The target is a bacterial UPF0033 domain-containing protein: MTQGPKVVNPDKHIDCIGLFCPMPIVKTREAMREMVLGQVLEMLSDDPGSDPDMRVWAERSGNELLEVSRARAIYRFLVRKTR

The starting binder is an antibody Fv: VH: EVQLVESGGGLVQPGGSLRLSCAASGFTFSSYLMNWVRQAPGKGLEWVGEIWDKVLSYTTHYAESVKGRFTISRDDSKNSLYLQMNSLKTEDTAVYYCARESTWTVTAGGITDTDFPWGQGTTVTVSS VL: DIVMTQTPLSLSVTPGQPASISCKSSQSRHEDRLAELINWVLQKPGQSPQRLIYEASNRDSGVPDRFSGSGSGTDFTLKISRVEAEDVGVYYCMQTLKPITFGQGTKLEIK

The predicted pose of the binder on its target:
């Protein structure tokens, strides 16, 4: 049984489709520097390594990974800036 | 009942143009990634291109063989997918299928799509 | 582009007997991830294609359990444990990384 992703209006969107490790994480860090606490980043990646990488990065950075969703080979990450 | 119905095929001369349509019903069309796939007479399946949903900014991708000549678009309010084909060549002769690919699922250990329906196809013949 | 190579290209099977179709991809930098992108598609005579298997081994809804998919790396297999008359058609493996590519197809016929 599949469950659809939450509808969230992100404050910032970055497109990392076509990029490979570590670039999706690098772009995420760069985008987060421009955001204020509480804002939500949406990041898209078609590198399946981004799933484990983003989970580790969010944990280590102290930012909140709100949702990971997938359509075919594309991952969507919603991350709230909490640090 | 999921249905995809292609239309707009026909006979056209090389260098000409055609616009194909795919009418979708029985599902939330706006939530799905959509594809065009073609099959030349007696040949296998060939991917033509795709268009993504609103979450993915309606991004399109094309096979190298059609890039620059074909344009995929969608109108979510009409549940319709389109293929604009310009500068047609004889090698574009094929049955053209629309196919519904994926929608978004939350990844809880690898949850994925459950089906991949195809339309019945519309025939394009490019010949002098 | 990822090239998908199927073998055999033609297969003639006595009803009730097993069938096996191989699909091999060209080299990929991320070949350990390819299984998530492998699908099997059947085109029955006079019909449009239909997907049978996704993510290398998961059956689509309504697909009989005599169909199974397996594989990892660059090597994938579709098996039919007991071929029935309704299984006749052309089977394609398909990878869904852009650009999407199909194998050449394997025509399954009944003896």
């Amino acid at each position: 049984m599949t469950q659809g992703p939450k509808v969230v209006n992100p404050d910032k969107h970055i497109d990392c489709i076509g990029l490979f490790c570590p670039m999706p994480i690098v772009k995420t860090r760069e985008a987060m520097r421009e955001m204020v606490l509480g804002q939500v980043l949406e990041m898209l990646s078609d590198d399946p390594g981004s799933d484990p990488d983003m989970r580790v990065w969010a944990e280590r950075s102290g930012n909140e990974l709100l949702e990971v969703s997938r359509a075919r080979a594309i991952y969507r990450f919603l991350v709230r800036k909490t640090r | 009942e999921v249905q995809l119905v292609e239309s707009g095929g026909g006979l056209v001369q090389p260098g000409g143009s055609l616009r194909l349509s795919c009418a979708a019903s029985g599902f939330t069309f706006s939530s799905y990634l959509m594809n065009w796939v073609r099959q030349a007479p007696g040949k296998g399946l060939e991917w033509v291109g795709e268009i993504w949903d609103k979450v993915l900014s309606y991004t399109t991708h094309y096979a190298e063989s059609v890039k620059g000549r074909f344009t995929i678009s969608r109108d979510d309010s009409k549940n319709s997918l389109y293929l604009q084909m310009n500068s047609l060549k004889t090698e574009d002769t094929a049955v053209y299928y629309c196919a519904r690919e994926s929608t978004w699922t939350v990844t809880a250990g690898g949850i994925t799509d459950t089906d991949f329906p195809w339309g019945q196809g519309t025939t394009v013949t490019v010949s002098s | 582009d990822i090239v998908m190579t199927q073998t055999p290209l033609s297969l003639s099977v006595t009803p009730g007997q097993p069938a096996s179709i191989s699909c091999k991809s060209s080299q990929s930098r991320h070949e350990d991830r390819l299984a998530e992108l492998i699908n099997w598609v059947l085109q029955k005579p006079g019909q449009s294609p239909q997907r049978l298997i996704y993510e290398a081994s998961n059956r689509d809804s309504g697909v009989p359990d005599r169909f199974s998919g397996s594989g990892s790396g660059t090597d994938f297999t579709l098996k039919i444990s007991r071929v029935e008359a309704e299984d006749v058609g052309v089977y394609y493996c398909m990878q869904t990384l852009k650009p999407i590519t199909f194998g050449q197809g394997t025509k399954l016929e009944i003896k």

The site lies mainly on the target's strands, especially Leu66 to Arg76 with its intervening turn, and extends to His13, Glu42, Leu44 and the N-terminal loop. Binder residues are marked heavy or light and numbered sequentially along each chain. All structures and outcomes here are computed predictions, not measurements. The starting design, the first incumbent, has no reliable placement on the target.

What happens with glutamate in place of heavy Thr103 and threonine in place of light Lys98?

Predicted affinity is essentially unchanged, and the incumbent stays. With these CDR-H3 and CDR-L3 replacements the pose remains uncertain, leaving no contacts to interpret.

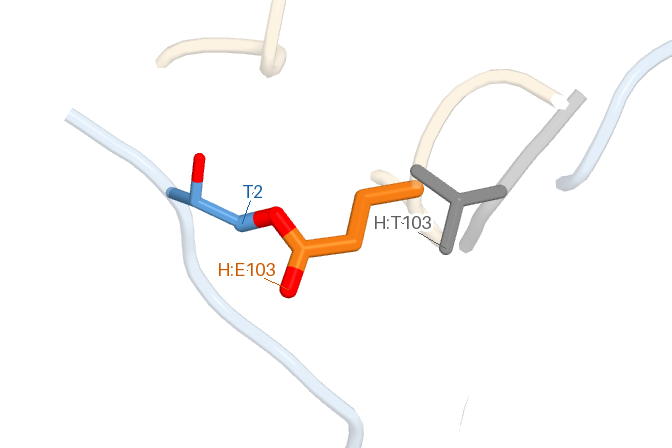
Glutamate (new side chain, orange) in place of heavy Thr103 (old, gray), with target Thr2 (blue). Throughout, dashed lines are the polar contacts of just the one model drawn; the text goes by what most predictions agree on, which may be fewer bonds.

How about glutamate in place of heavy Leu56 and lysine in place of heavy Trp104?

This candidate is a poorer predicted binder and is dropped. Both replacements trade hydrophobic surface for charge, in CDR-H2 and CDR-H3, but without a dependable pose the cause is unknown.

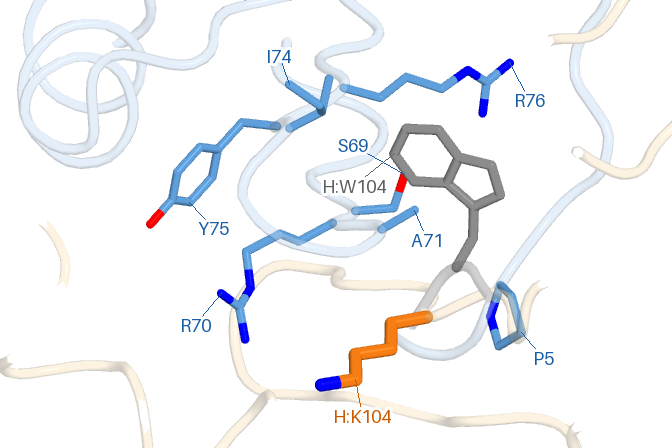
Lysine in place of heavy Trp104, with target Ser69, Arg70 and Ala71.

What does phenylalanine do in place of both heavy Leu33 and light Glu55?

Predicted affinity decreases, so the start remains the incumbent. CDR-H1 and CDR-L2 each gain a ring, and the latter loses a charge, but the placement is too uncertain to say which matters.

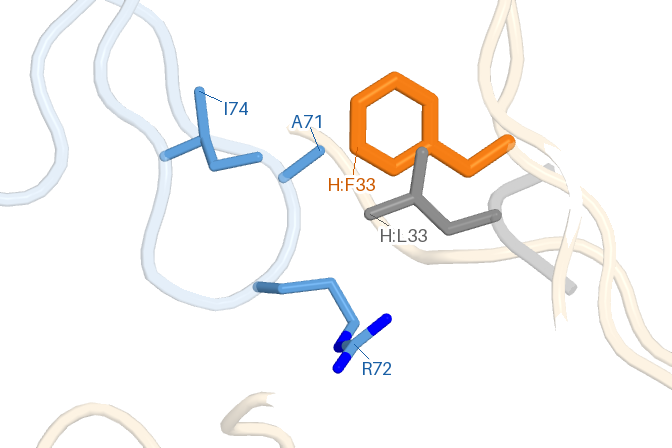
Phenylalanine in place of heavy Leu33, with target Ala71, Arg72 and Ile74.

What follows from arginine in place of heavy Val55 and phenylalanine in place of light Leu37?

Predicted affinity increases greatly, making this candidate the incumbent. A well-defined pose appears, with light Phe37 in CDR-L1 resting against target Arg70, Arg72 and Ala73. An aromatic face suits the long stems and flat tips of arginines. Heavy Arg55 hydrogen-bonds to the backbone of target His13 and touches target Glu42 and Arg76, although the latter shares its charge. Either replacement, or both, could account for the gain.

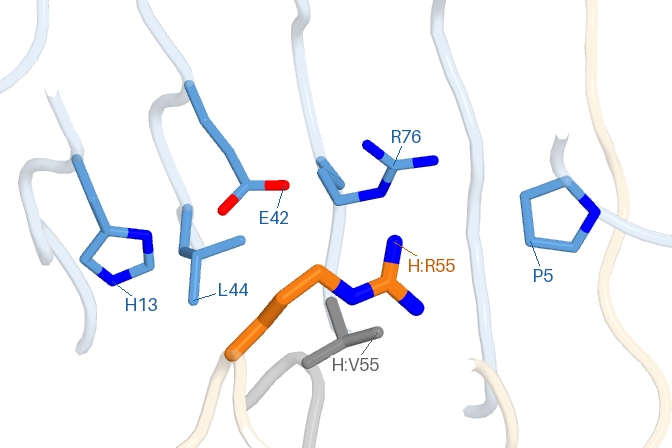
Arginine in place of heavy Val55, with target His13, Glu42 and Arg76.

How does a candidate fare with lysine in place of heavy Leu56 and histidine in place of light Phe37?

The pair is predicted to diminish binding and is discarded. Heavy position 56 shifts from target Leu44 to Ile17, while light His37 retains only target Arg72 among the phenylalanine's partners. Heavy Trp52 also loses target Ala71. These more polar side chains probably make worse packing surfaces.

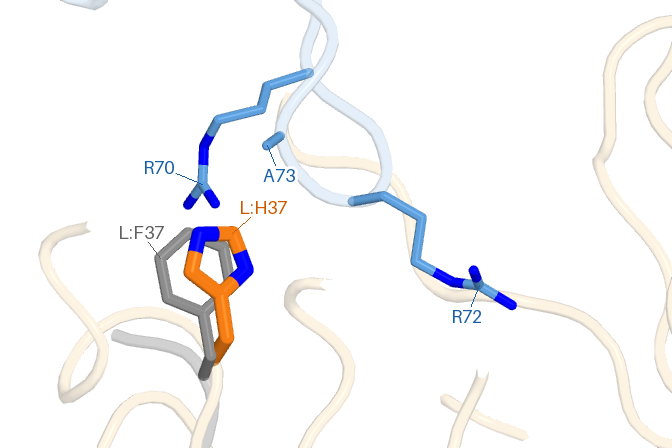
Histidine in place of light Phe37, with target Arg70, Arg72 and Ala73.

What about valine in place of heavy Thr103 and tyrosine in place of heavy Trp104?

The result is a better predicted binder, and both replacements carry forward. Like their predecessors, heavy Val103 lies against target Pro5, and heavy Tyr104 touches target Arg70 and shares a backbone hydrogen bond with it. Valine may suit the nonpolar proline better than threonine does. Elsewhere, two packing contacts disappear, as does a close approach between the positive charges of light Arg33 and target Arg70. The contacts offer no clear explanation.

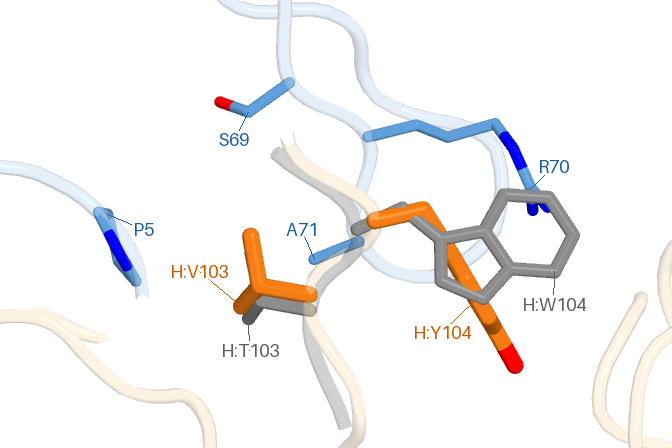
Valine in place of heavy Thr103 and tyrosine in place of heavy Trp104, with target Pro5 and Arg70.

What is the effect of tyrosine in place of heavy Trp52 and glutamate in place of light Thr96?

Predicted affinity decreases, and the incumbent holds. Tryptophan spans target Ala71, Arg72 and Ile74, whereas the smaller tyrosine reaches only Ile74. Light Glu96 adds packing and a backbone hydrogen bond with target Arg72, but heavy Glu101 loses its salt bridge to that arginine. The new contacts seemingly fail to repay those losses.

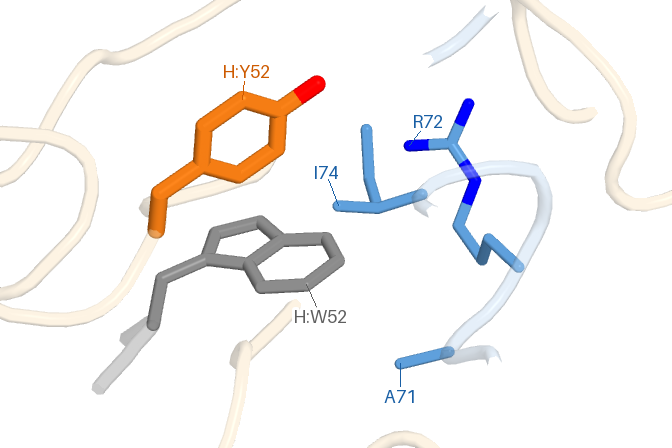
Tyrosine in place of heavy Trp52, with target Ala71, Arg72 and Ile74.

What comes of valine in place of heavy Arg55 and arginine in place of heavy Asp113?

Together they are predicted to boost binding, and this candidate becomes the incumbent. Restoring valine gives up a salt bridge to target Glu42, but removes a positive charge beside target Arg76 and provides packing against target Glu42 and Leu44. Heavy Asp113 only grazes the target's N-terminus, and its replacement has no lasting contact. Meanwhile, light Glu36 gains a salt bridge to target Arg70. Relief of repulsion may contribute, though neither replacement is tested alone.

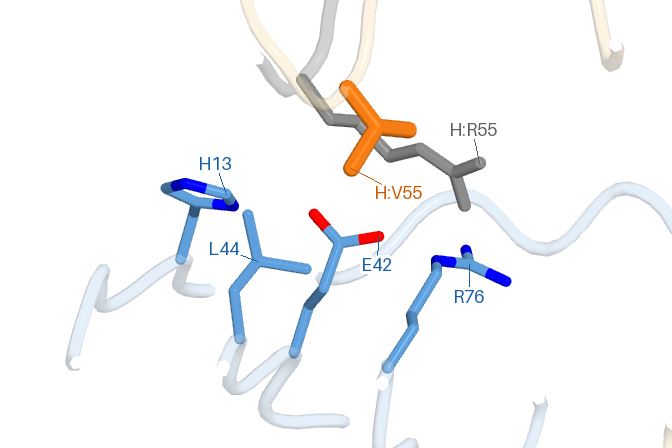
Valine in place of heavy Arg55, with target Glu42, Leu44 and Arg76.

How do serine in place of heavy Tyr32 and glutamate in place of light Ile100 perform?

They make a poorer predicted binder and are not kept. Serine gives up faint contact with target Gln3 to Pro5. Light Glu100 forms a salt bridge with target Arg72, which isoleucine merely brushes, but light Glu36 loses its bridge to target Arg70. An added ion pair thus need not bring a net gain.

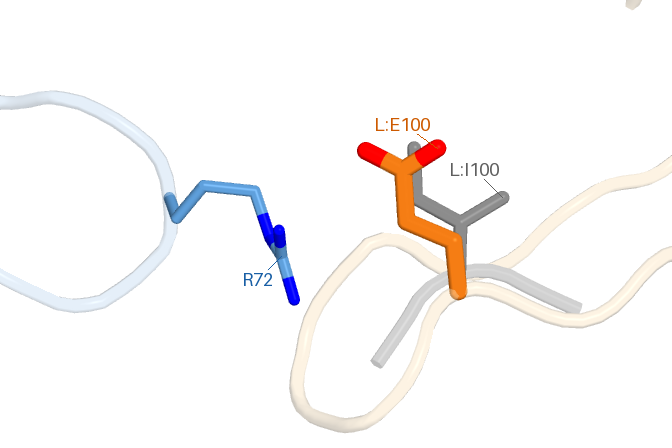
Glutamate in place of light Ile100, with target Arg72.

What happens with lysine in place of heavy Glu50 and aspartate in place of heavy Glu101?

Predicted affinity decreases sharply, and the candidate, now without a reliable pose, is dropped. In the incumbent, both glutamates form salt bridges with target Arg72. Lysine reverses one charge and aspartate shortens the other's reach, which plausibly dismantles a central anchor.

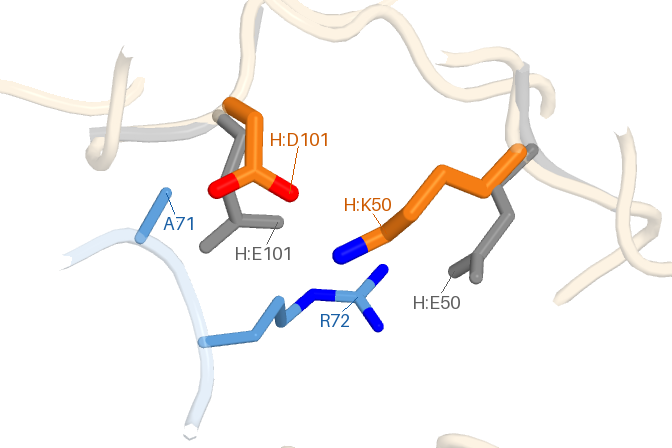
Lysine in place of heavy Glu50 and aspartate in place of heavy Glu101, overlaid on the incumbent's pose with target Ala71 and Arg72.

How about alanine in place of heavy Arg100 and serine in place of light Arg33?

This is a much poorer predicted binder, so the incumbent stays. Serine removes a like charge near target Arg70 but forfeits packing against target Pro48. Heavy position 100 has no stable target contact either way, yet heavy Thr105 loses target Glu67 and Ser69 while heavy Val106 gains packing nearby. Heavy Arg100 may therefore help shape CDR-H3.

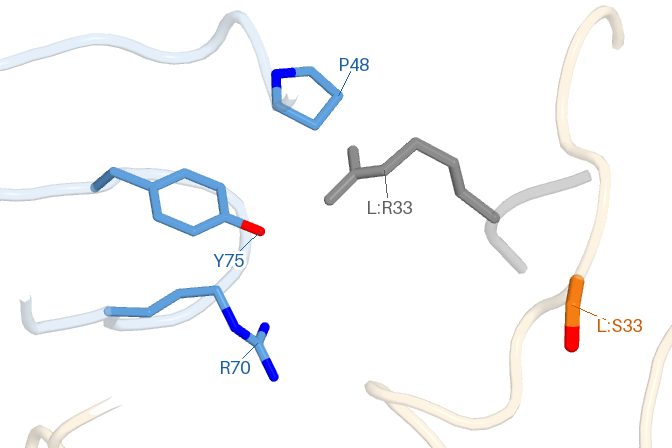
Serine in place of light Arg33, with target Pro48, Arg70 and Tyr75.

What do isoleucine in place of heavy Trp52 and alanine in place of light Phe37 do?

They are predicted to diminish binding greatly and are set aside. The two rings together cover target Arg70 through Ile74. Isoleucine only skims target Ile74, alanine makes no steady contact, and heavy Leu33 loses target Arg72. The turn appears to need broad side chains around it.

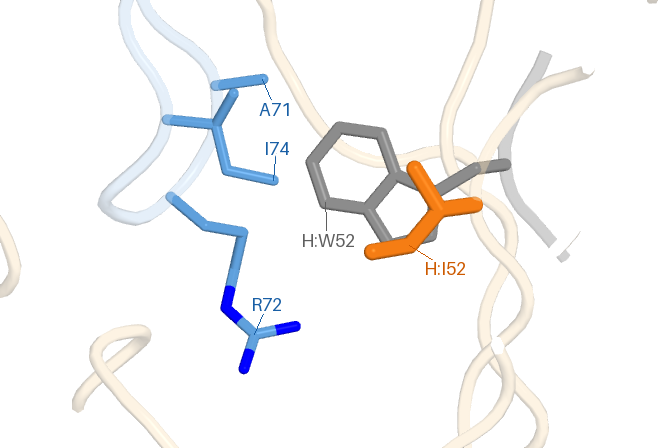
Isoleucine in place of heavy Trp52, with target Ala71, Arg72 and Ile74.

What follows from leucine in place of heavy Val103 and tryptophan in place of light Thr96?

Predicted affinity decreases steeply, and neither is retained. Leucine keeps target Pro5 and adds Ala71, while tryptophan gains packing and a backbone hydrogen bond with target Arg72. However, heavy Trp52 loses target Ala71 and Arg72, and light Glu55 loses its salt bridge to target Arg70. The extra bulk may displace more valuable contacts.

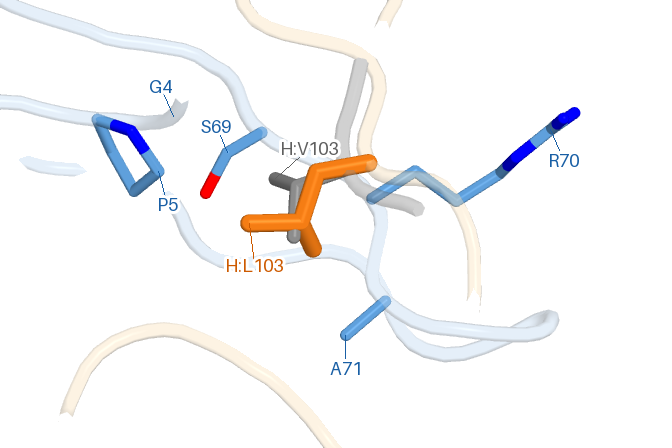
Leucine in place of heavy Val103, with target Pro5 and Ala71.

What about glutamate in place of heavy Thr114 and asparagine in place of light Thr96?

Predicted affinity stays about level, and the incumbent remains. Heavy position 114 lets go of target Gln3, while light Asn96 sits more fully against target Arg72. These changes may be minor, or they may cancel.

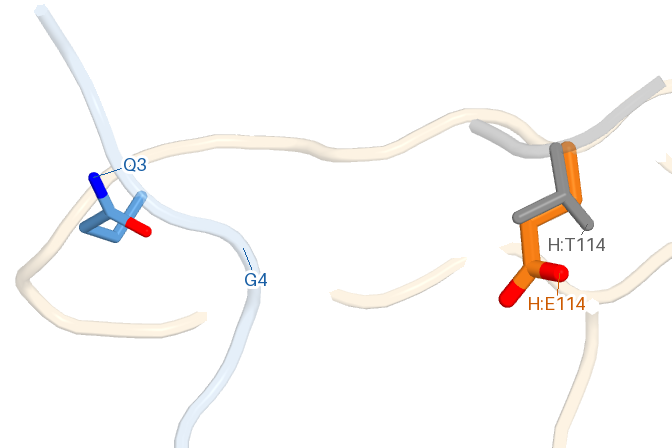
Glutamate in place of heavy Thr114, with target Gln3 and Gly4.

How does a candidate fare with tyrosine in place of heavy Val55 and glutamine in place of light Glu55?

It is a far poorer predicted binder and is dropped. Tyrosine keeps target Glu42 but exchanges target Leu44 for His13. Glutamine, similar in size to glutamate but neutral, loses the salt bridge to target Arg70. Since a large arginine fits at heavy position 55 in earlier incumbents, the lost charge is a plausible cause, though the ring may also matter.

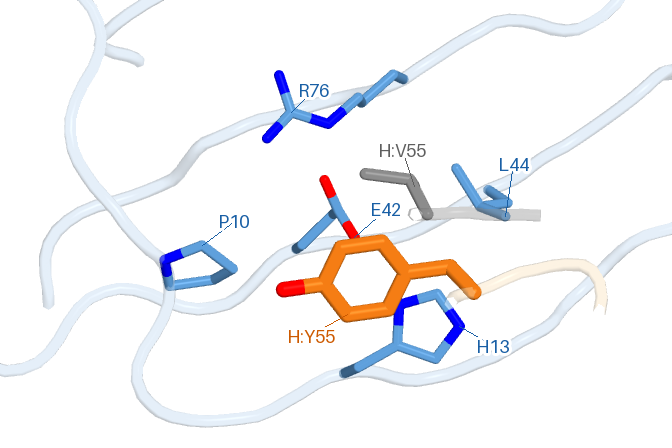
Tyrosine in place of heavy Val55, with target His13, Glu42 and Leu44.

The best design overall, a far better predicted binder than the start, differs from it by heavy Val103, Tyr104 and Arg113 and light Phe37: VH: EVQLVESGGGLVQPGGSLRLSCAASGFTFSSYLMNWVRQAPGKGLEWVGEIWDKVLSYTTHYAESVKGRFTISRDDSKNSLYLQMNSLKTEDTAVYYCARESVYTVTAGGITRTDFPWGQGTTVTVSS VL: DIVMTQTPLSLSVTPGQPASISCKSSQSRHEDRLAEFINWVLQKPGQSPQRLIYEASNRDSGVPDRFSGSGSGTDFTLKISRVEAEDVGVYYCMQTLKPITFGQGTKLEIK

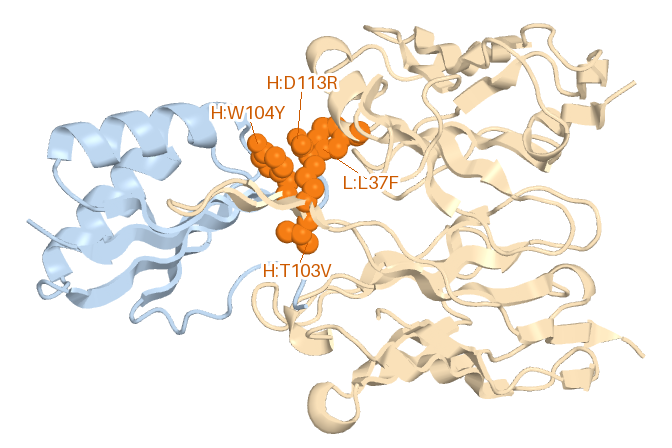
The final complex, with the target pale blue, the binder pale orange and side chains differing from the start as orange spheres.

What does this target want from a binder?

The predictions favor acidic partners for two target arginines: heavy Glu50 and Glu101 for Arg72, and light Glu36 and Glu55 for Arg70. They also favor broad aromatic rings around the turn, at heavy Trp52 and light Phe37. Heavy Tyr104 and Val106 pair their backbones with the target strand, while modest nonpolar side chains at heavy positions 55, 56 and 103 cover target Leu44, Ile74 and Pro5.

Because replacements come in pairs, these individual preferences are inferences. The predictions argue against neutralizing or reversing those acids, shrinking the rings around the turn, crowding target Arg72 with extra bulk or charge, and assuming that a residue without target contacts, such as heavy Arg100, is dispensable.